Computed interface changes in a helical minibinder against dTDP-4-dehydrorhamnose 3,5-epimerase

The starting design was an 81-residue helical minibinder placed against dTDP-4-dehydrorhamnose 3,5-epimerase from Chromatiaceae, an enzyme of the pathway that makes the activated sugar dTDP-L-rhamnose. The two sequences, each numbered from 1 along its chain, were as follows.

Target sequence: MTIGAKDAPSVSCDFNRIVKDPIQGVQIKEVKHIVTRNSLTTEVIRSDWGLDTGNIEQALLVRLRVGTISGWHCHRHQTDHIFCLLGAMRLVLFDGRDDSPTRNRLMELFLSDSRPTLVVIPTGVWHGVQNLWHQETMFMNFFNRVYEHDDPDEWRLPLENDTIPYRFPTR

Starting design: DISEEEEFFFYDMMIFIKDFVEDDPEAMEYLREIVAAFEERDFDRVRELLEELMEYVRENLPERMVRYIEEKIEEAIEILQ

In silico complex, binder last:
């Protein structure tokens, strides 16, 4: 059975997202695009959203080429805040934390620019992303600490590995 | 056939439109009918309703909204191809 199972609607009749098997500490904040006189404006991250992750210290803009899968990534001190700006992507999370009540859970999230959503990924949670759009997908990742080039807080596993029971679909 | 991913993104597109029109009862009725038809896999009906919604939007909403809603309706129709 995959995360985001198809045997029940993923959206309620009032268009609310239904999250099954949530990983402890993962936060999902949906926002709206606001039409102004000359623009479409979207708040991506605010310090008063109660994200519980400290100050944002760095932001990255990531461009995923068509067909790209990037993963698996994990951090021991850095909290990620991922927001799909343009396009469509799959975000998969795996709770590899030994002391977690949700250890070994997987979450599969579909993110698009049509439903702007910030996803907060706590330390110790593995994540991978896949571009699902026919063009380049762009997302931002906000960190609660500066990336240390000489000693990066970046842990990796191959896409196919014995720890994470998930394989990204390919064409 | 529509993939699982395309199904999620179709709903995302309806949510995008809903956020613009949630205070317009007629537009909201179109959206409810579209979702109902989509859940029945009546994609011909979905396309018809999306075209009717596009016409309604062009006639009844401010131009600054119309452009964004039209683009999203066109994307939704393409998913159904």
């Amino acid at each position: 059975m995959t995360i985001g199972a198809k045997d029940a609607p993923s959206v309620s009749c009032d268009f609310n997202r239904i999250v099954k098997d949530p990983i402890q500490g993962v936060q999902i904040k949906e926002v709206k695009h606001i039409v102004t006189r000359n623009s479409l404006t979207t708040e991506v991250i605010r310090s008063d959203w109660g994200l519980d992750t400290g100050n944002i210290e760095q932001a990255l803009l990531v461009r995923l080429r068509v067909g790209t899968i990037s993963g698996w990534h994990c951090h021991r001190h850095q909290t990620d805040h991922i927001f799909c700006l343009l396009g469509a992507m799959r975000l998969v999370l795996f709770d590899g934390r030994d002391d977690s009540p949700t250890r070994n859970r997987l979450m599969e999230l579909f993110l698009s620019d049509s439903r702007p959503t910030l996803v907060v990924i706590p330390t110790g949670v593995w994540h991978g992303v896949q571009n699902l759009w026919h063009q380049e997908t762009m997302f931002m990742n906000f960190f609660n600490r500066v990336y240390e080039h000489d000693d990066p807080d970046e842990w990796r596993l191959p896409l196919e590995n014995d720890t994470i029971p998930y394989r990204f679909p390919t064409r | 056939d529509i993939s699982e991913e395309e199904e999620f993104f179709f709903y995302d597109m309806m949510i995008f439109i809903k956020d613009f029109v949630e205070d317009d009862p007629e537009a909201m009725e179109y959206l409810r009918e579209i979702v109902a038809a989509f859940e029945e896999r009546d994609f011909d009906r979905v396309r018809e309703l999306l075209e009717e919604l596009m016409e309604y939007v062009r006639e009844n909403l401010p131009e600054r909204m119309v452009r964004y809603i039209e683009e999203k309706i066109e994307e939704a129709i393409e998913i159904l191809q």

The binder sat across a patch of target strands and loops, with helix 1 supplying most of the contacts. Near the start of that helix, Phe8 and Phe9 lay against the target's Phe110, and Glu5 formed a salt bridge with the target's Arg90. Further along, Asp12 paired with the target's Arg115, Ile15 rested on its Phe15, and Phe16 and Phe20 reached its Leu40. Helix 4 added Arg64, Met65 and Tyr68 beside the target's Val35 and Leu40, and Lys72 beside its Asp113 and Ser114. The site was therefore mixed, with nonpolar and aromatic surface interrupted by charges of both signs.

All structures and outcomes are computed, not measured: each effect is the difference between predicted interfaces. Whether any of these designs binds is unknown. Each candidate below was built on the baseline, meaning the best design up to that point, and replaced it only if it came out ahead.

1. The first candidate carried the mutations F8A and F20M, both in helix 1. Phe8 had packed against the target's Ser10 and Phe110, and Phe20 against its Val35 and Leu40. The candidate outperformed the baseline in silico and became the new baseline, carrying both mutations forward. Ala8 still touched Phe110 but not Ser10, and Met20 kept Val35 but not Leu40. Glu4 gained a contact with Phe110, while Glu5 lost one with Leu132. The contacts do not explain the gain, since both new side chains touched less of the target than the old ones.

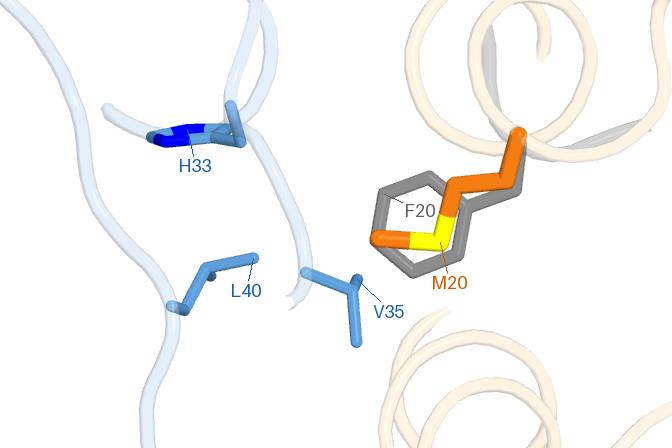
Close-up of F20M, with the old side chain in gray, the new one in orange, and the target's His33, Val35 and Leu40 in blue. Here and below, any dashes link polar atoms that lie close in one sampled model; some don't hold up in repeat predictions, and the text doesn't count them.

2. The next candidate combined A8G, E22D and Y68R. Ala8 had touched the target's Phe110, Glu22 had formed a salt bridge with its Lys32 from a loop, and Tyr68 in helix 4 had packed on its Val35 and Leu40. The candidate was predicted to bind far more weakly, and the baseline stood. Gly8 made no lasting contact, Asp22 only grazed Lys32, and Arg68 kept Leu40 but lost Val35. Glu4 also came away from Phe110. Putting a charged side chain in place of an aromatic one beside nonpolar residues probably contributed, though the three mutations were not separated.

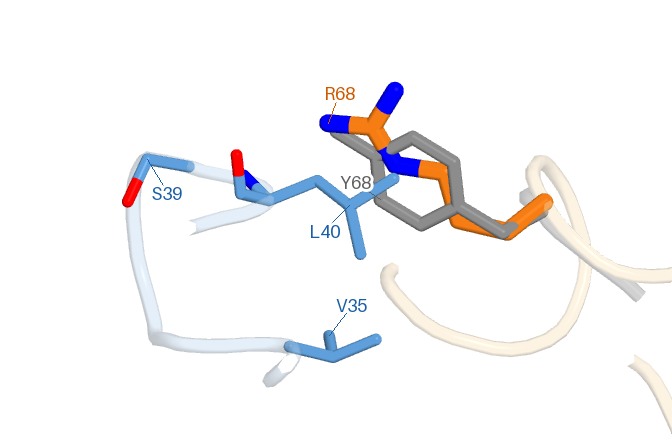
Close-up of Y68R beside the target's Val35, Ser39 and Leu40.

3. D12S and K72S were tested together. Asp12 in helix 1 had a hydrogen bond to the target's Ser112 and a salt bridge with its Arg115. Lys72 in helix 4 had a salt bridge with the target's Asp113 and a hydrogen bond to its Ser114. In the prediction, this candidate came out behind, and the baseline was kept. Ser12 still packed on Arg115, but Ser72 had no steady partner. A likely reason is the loss of two salt bridges, because serine carries no charge to replace them.

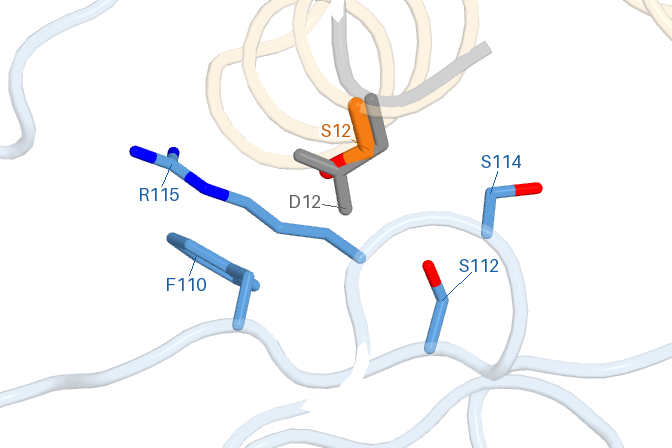
Close-up of D12S beside the target's Phe110, Ser112, Ser114 and Arg115.

4. This candidate carried E4D, F9W and K18M, all in helix 1. Glu4 had touched the target's Phe110 while sitting near the like charge of its Glu108. Phe9 had packed on Ala88, Phe110, Ser112 and Leu132, and Lys18 on Phe15. The candidate underperformed the baseline in silico and was not adopted. Asp4 lost its contact, and Trp9 kept Ala88 and Leu132 and gained Trp133, but left Phe110 and Ser112. Met18 touched Ile3, Cys13 and Phe15. The pairing with the target's Lys32 passed from Glu22 to Asp19. The larger tryptophan may have fitted less well where phenylalanine had been, but the set does not isolate it.

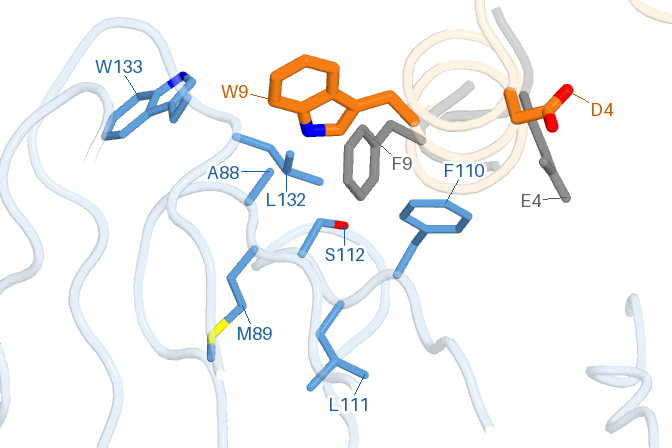
Close-up of F9W and E4D beside the target's Ala88, Met89, Phe110, Leu111, Ser112, Leu132, Trp133 and its neighbors.

5. A8D and I15E each placed an acid in helix 1. Ala8 had touched the target's Phe110, and Ile15 had packed on its Phe15 and Arg115. The candidate was predicted to bind much more weakly, so the baseline did not change. Asp8 and Glu15 made only marginal contact with Phe110 and Phe15, and the contact with Arg115 disappeared. Glu4 also lost Phe110, and Glu75 now lay near the like charge of the target's Asp113. The probable cause is that charged groups gain little from aromatic neighbors and give up water to sit there.

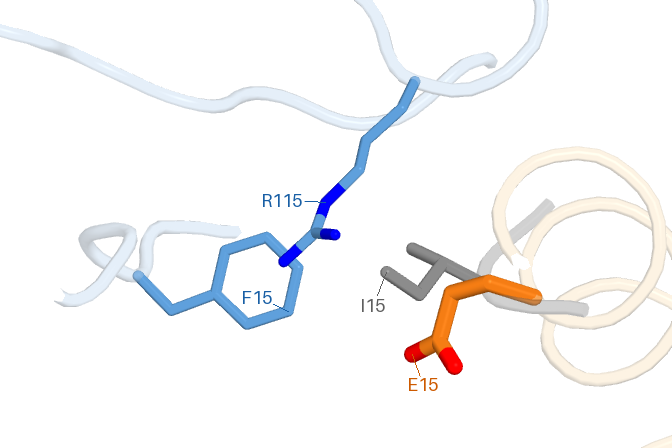
Close-up of I15E beside the target's Phe15 and Arg115.

6. E5A and R64Y changed one residue in helix 1 and one in helix 4. Glu5 had formed a salt bridge with the target's Arg90 and packed on its Phe110, while Arg64 had packed on its Val35. Here the candidate came out ahead in the prediction, and both mutations entered the baseline. Ala5 gave up the salt bridge but kept Phe110. Tyr64 held Val35 and added Thr36 and Arg37. The broader contact of the aromatic tyrosine may have outweighed the lost charge pair, although the two mutations were never tested apart.

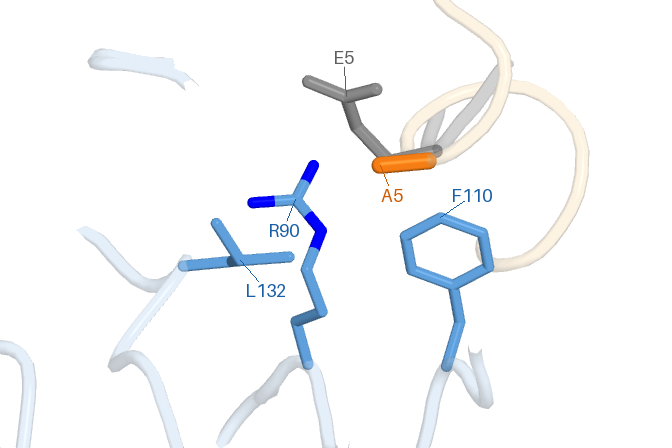
Close-up of E5A beside the target's Arg90, Phe110 and Leu132.

7. A5V, A8R and K18R were introduced together in helix 1. Ala5 and Ala8 had both touched the target's Phe110. Lys18 had packed on Phe15, with the like charge of the target's Lys32 close by. The candidate was predicted to bind more weakly than the baseline, which was retained. Val5 made only faint contact with Arg90, Phe110 and Leu132, and Arg18 was similarly faint at Cys13 and Phe15. Arg8 kept Phe110, but Glu4 lost it. The added bulk may have disturbed the close approach of this helix.

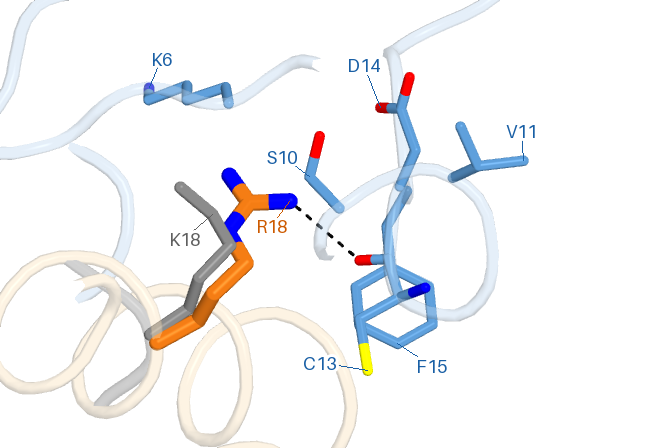
Close-up of K18R beside the target's Lys6, Ser10, Val11, Cys13, Asp14 and Phe15.

8. This candidate joined E4V, F16R and K72R. Glu4 had touched the target's Phe110 near its Glu108. Phe16 had packed on His33, Leu40 and Ser114, and Lys72 had bridged to Asp113 and hydrogen-bonded to Ser114. It underperformed the baseline by a large margin in silico and was set aside. Val4 kept Phe110, but Arg16 lost Leu40, and Arg72 kept the hydrogen bond without the salt bridge. Met65 also lost the target's Val35. The charged arginine at position 16 was probably a poor substitute for phenylalanine beside Leu40, though it was not tested alone.

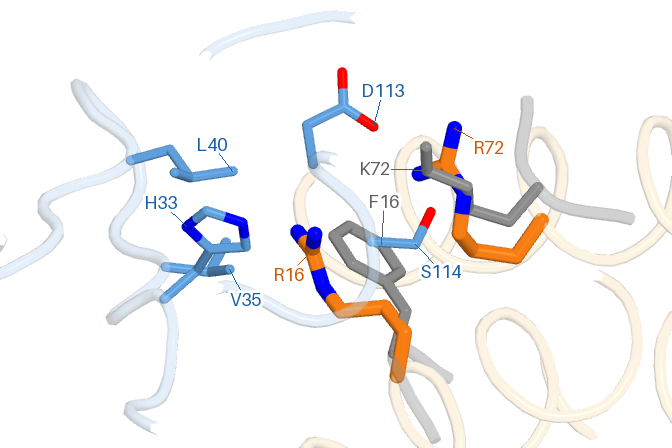
Close-up of F16R and K72R beside the target's His33, Val35, Leu40, Asp113 and Ser114.

9. I15Y and M20L exchanged one nonpolar contact residue for an aromatic one and another for a close relative. Ile15 had packed on the target's Phe15 and Arg115, and Met20 on its Val35. The prediction placed this candidate level with the baseline, which stayed in place. Both new side chains held the same partners. Around them, Tyr11 gained Phe15 and Arg32 gained Cys13, while Asp12 lost its salt bridge with Arg115 and Met65 lost Val35. Asp19 took over from Glu22 at the target's Lys32. These gains and losses may have offset one another.

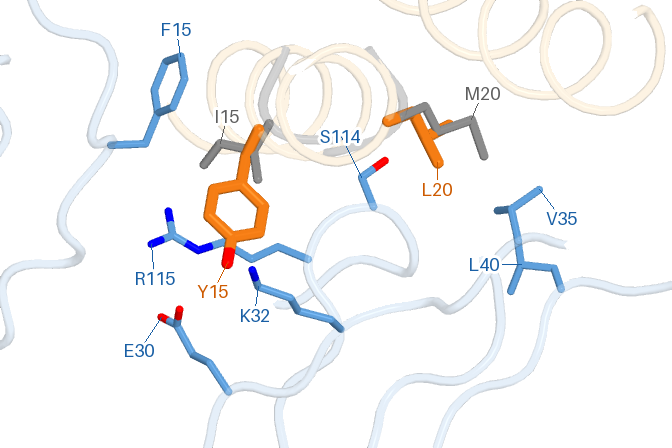
Close-up of I15Y and M20L beside the target's Phe15, Glu30, Lys32, Val35, Leu40, Ser114 and Arg115.

10. M14H and F16R were both in helix 1. Met14 had packed on the target's Phe15, and Phe16 on its His33, Leu40 and Ser114. The candidate was predicted to bind far more weakly, and neither mutation was carried forward. His14 made no steady contact, while Arg16 kept His33 and Ser114 but lost Leu40. Lys18 also lost Phe15, and Met65 lost Val35. The likeliest reason is the loss of nonpolar contact at both positions.

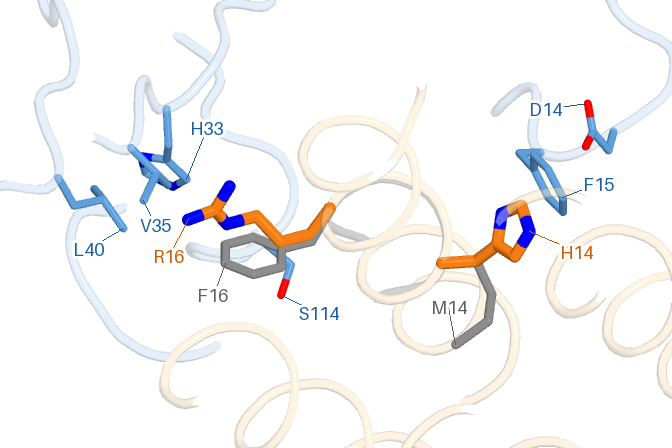
Close-up of F16R and M14H beside the target's Asp14, Phe15, His33, Val35, Leu40 and Ser114.

11. E4D shortened an acid, and D19Y replaced another with an aromatic residue. Glu4 had touched the target's Phe110 near Glu108, and Asp19 had packed on its Lys32. This candidate was predicted to bind about as tightly as the baseline, which was left unchanged. Asp4 kept Phe110, Tyr19 kept Lys32, and Tyr11 gained Phe15. With the main contacts preserved, a similar result is unsurprising.

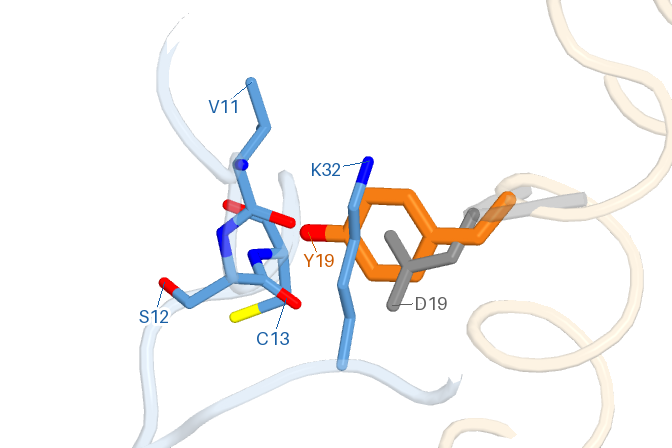
Close-up of D19Y beside the target's Val11, Ser12, Cys13 and Lys32.

12. K18Y and K72H each removed a lysine. Lys18 had packed on the target's Phe15 near its Lys32, and Lys72 had held the salt bridge with Asp113 and the hydrogen bond to Ser114. The candidate came out behind the baseline in the prediction and was not kept. Tyr18 moved to Val11 and Ser12, and His72 retained only the hydrogen bond. Met13 gained Ser114, while Met65 lost Val35. Losing the charge pair with Asp113 is a plausible reason, but the shift at position 18 may have mattered as well.

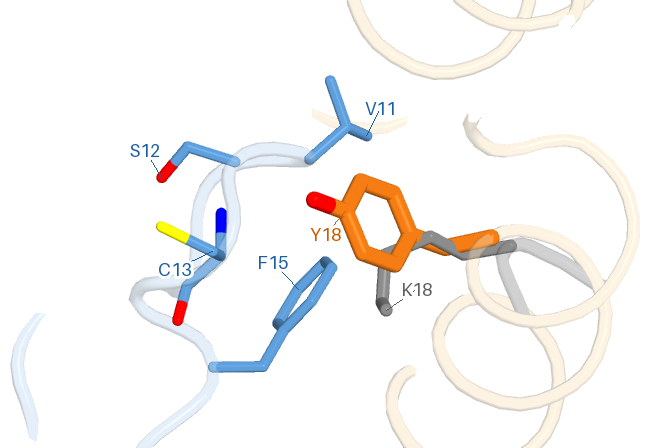
Close-up of K18Y beside the target's Val11, Ser12, Cys13 and Phe15.

13. E4V removed the acid near the target's Glu108, where Glu4 had also touched Phe110, and M65L altered the helix 4 residue packed on Val35. No meaningful difference from the baseline was predicted, so the baseline remained. Val4 kept Phe110 and Leu65 kept Val35. Removing the like charge brought no visible benefit, perhaps because Glu4 was not strongly strained there.

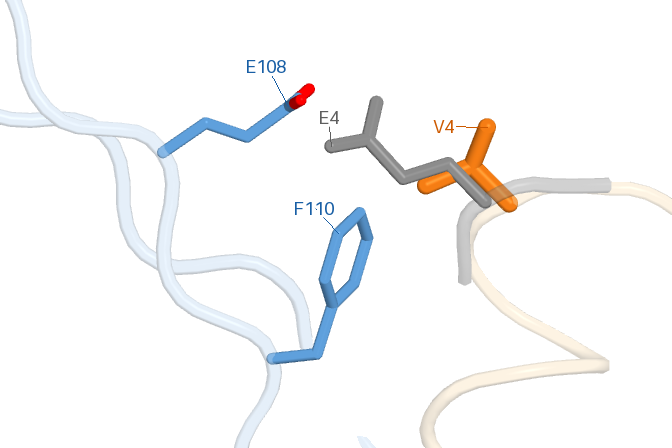
Close-up of E4V beside the target's Glu108 and Phe110.

14. E22I removed the loop acid that had paired with the target's Lys32, and R32S removed a helix 2 side chain that had only brushed its Ser10 and Val11. In silico the candidate performed on a par with the baseline, and the baseline was kept. Neither Ile22 nor Ser32 made a steady contact. Asp19, however, formed a salt bridge with Lys32, which may have made up for the loss of Glu22.

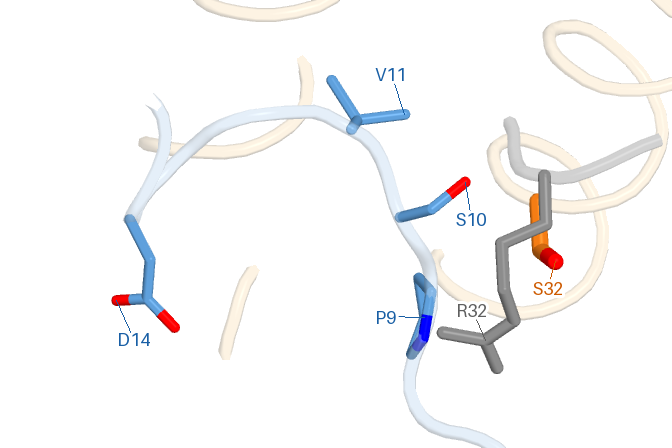
Close-up of R32S beside the target's Pro9, Ser10, Val11 and Asp14.

15. E4D was paired with I15V. Glu4 had touched the target's Phe110 near Glu108, and Ile15 had packed on its Phe15 and Arg115. The predicted binding was essentially unchanged, and so was the baseline. Asp4 and Val15 kept all of the packing partners of the residues they replaced, which probably accounts for the result.

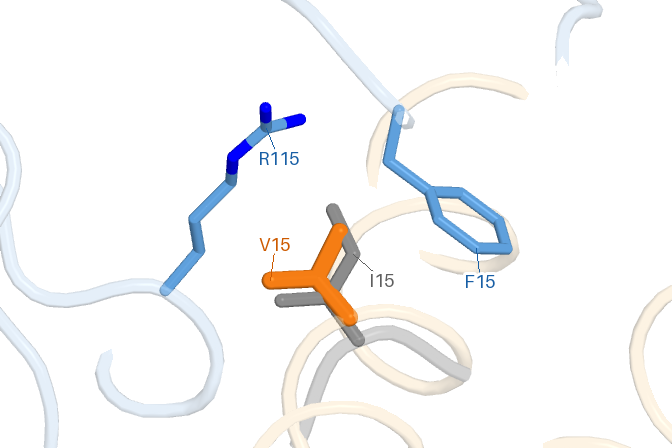
Close-up of I15V beside the target's Phe15 and Arg115.

16. M13V, A27G and E78R covered helices 1, 2 and 4. Met13 had only skimmed the target's Ser114, while Ala27 and Glu78 had no steady target contact. The candidate was predicted to bind more tightly than the baseline and replaced it, with all three mutations carried forward. Val13 remained marginal and Gly27 made no contact, but Arg78 packed on His134. Glu75 gained a hydrogen bond to Trp133, and Tyr11 gained Phe15. Against this, Glu22 lost Lys32 and Met65 lost Val35. The new contacts at the end of helix 4 may explain the gain, though no single mutation was isolated.

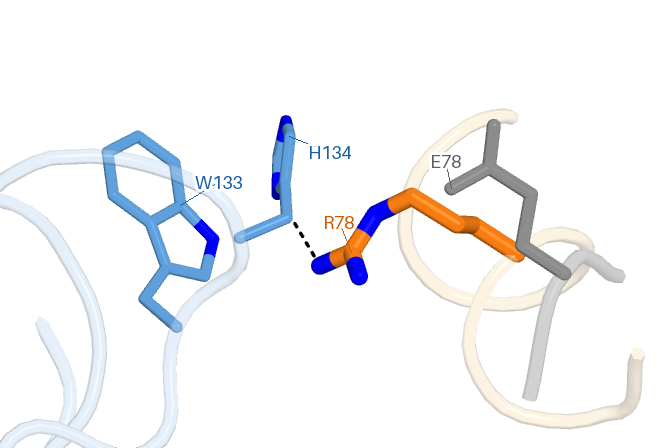
Close-up of E78R beside the target's Trp133 and His134.

17. Y11W, D12L and E39L were combined. Tyr11 had packed on the target's Phe15. Asp12 had its hydrogen bond to Ser112 and salt bridge with Arg115, and Glu39 had touched nothing on the target. The candidate was predicted to bind more weakly, and the baseline held. Trp11 moved to Val11, and Leu12 packed on Arg115 without either polar interaction. Phe9 gained Met89, Asp19 formed a salt bridge with Arg115, and Glu22 regained Lys32, while Lys18 lost Cys13. Leucine's inability to pair with Arg115 is the most likely weakness.

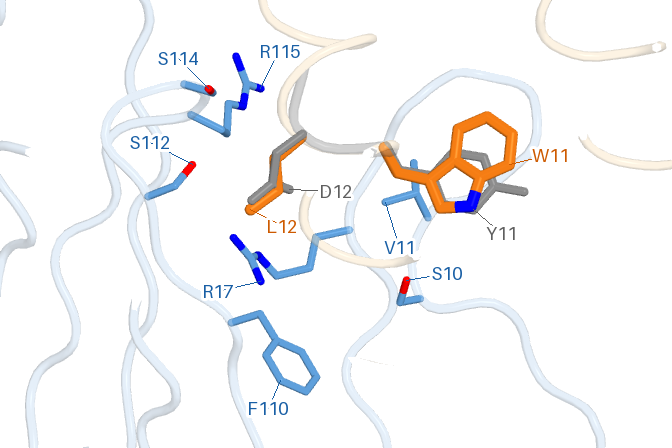
Close-up of D12L and Y11W beside the target's Ser10, Val11, Arg17, Phe110, Ser112, Ser114 and Arg115.

18. I15L, F43Y and E75F formed the last candidate. Ile15 had packed on the target's Phe15 and Arg115, Phe43 had no target contact, and Glu75 had hydrogen-bonded to Trp133. It came out neither ahead nor behind in the prediction, and the baseline was kept. Leu15 held both partners, Tyr43 stayed clear of the target, and Phe75 packed on Trp133. Aromatic packing may have substituted for the lost hydrogen bond.

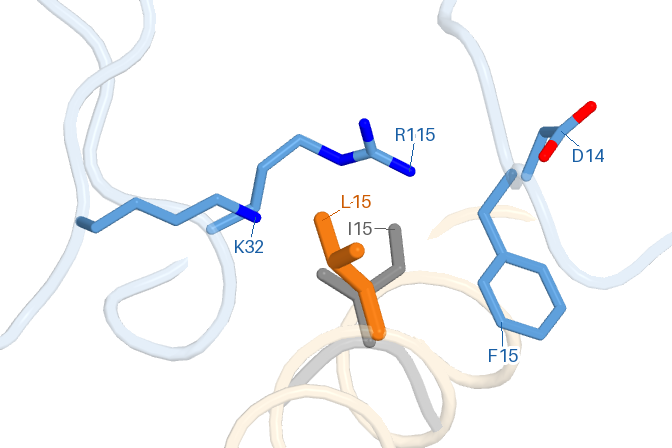
Close-up of I15L beside the target's Asp14, Phe15, Lys32 and Arg115.

The best design overall was therefore candidate 16, which combined F8A, F20M, E5A, R64Y, M13V, A27G and E78R. It was predicted to bind far more tightly than the starting design, and its interface was modelled with confidence.

Final design: DISEAEEAFFYDVMIFIKDMVEDDPEGMEYLREIVAAFEERDFDRVRELLEELMEYVRENLPEYMVRYIEEKIEEAIRILQ

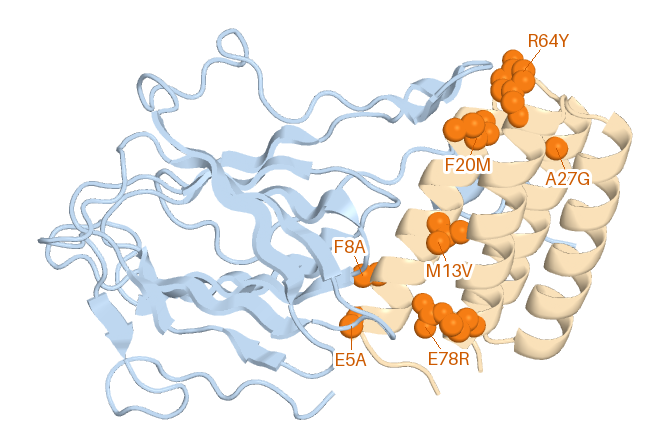
The whole final complex, with the target in pale blue, the binder in pale orange, and the side chains that differ from the start as orange spheres.

For this target, the predictions favor a binder whose first helix offers small residues at positions 5 and 8 and phenylalanine at position 9, all against the target's Phe110. Glycine, aspartate and arginine at position 8 all appeared in weaker candidates, always with other mutations. Position 4 was tolerant: aspartate and valine each appeared in candidates level with the baseline.

In the middle of the helix, the predictions favor nonpolar residues at 14 and 16. Arginine at 16 appeared in two candidates that fell far behind, each time in company. Position 15 accepted isoleucine, valine, leucine or tyrosine against the target's Phe15, whereas glutamate was part of a large loss. Lysine is the safer choice at 18, since methionine, arginine and tyrosine all occurred in weaker candidates.

Charge appears useful where it has a partner. Aspartate at 12 meets the target's Arg115, and lysine at 72 meets its Asp113; every candidate that changed either one came out behind, though never with that mutation alone. The pairing of Glu22 with Lys32 looked dispensable.

On helix 4, the predictions favor tyrosine at 64 and 68 beside the target's Val35, and arginine at 78 beside its His134. Above all, they advise against placing unpaired charges on the nonpolar and aromatic surface around Phe15, Leu40 and Phe110.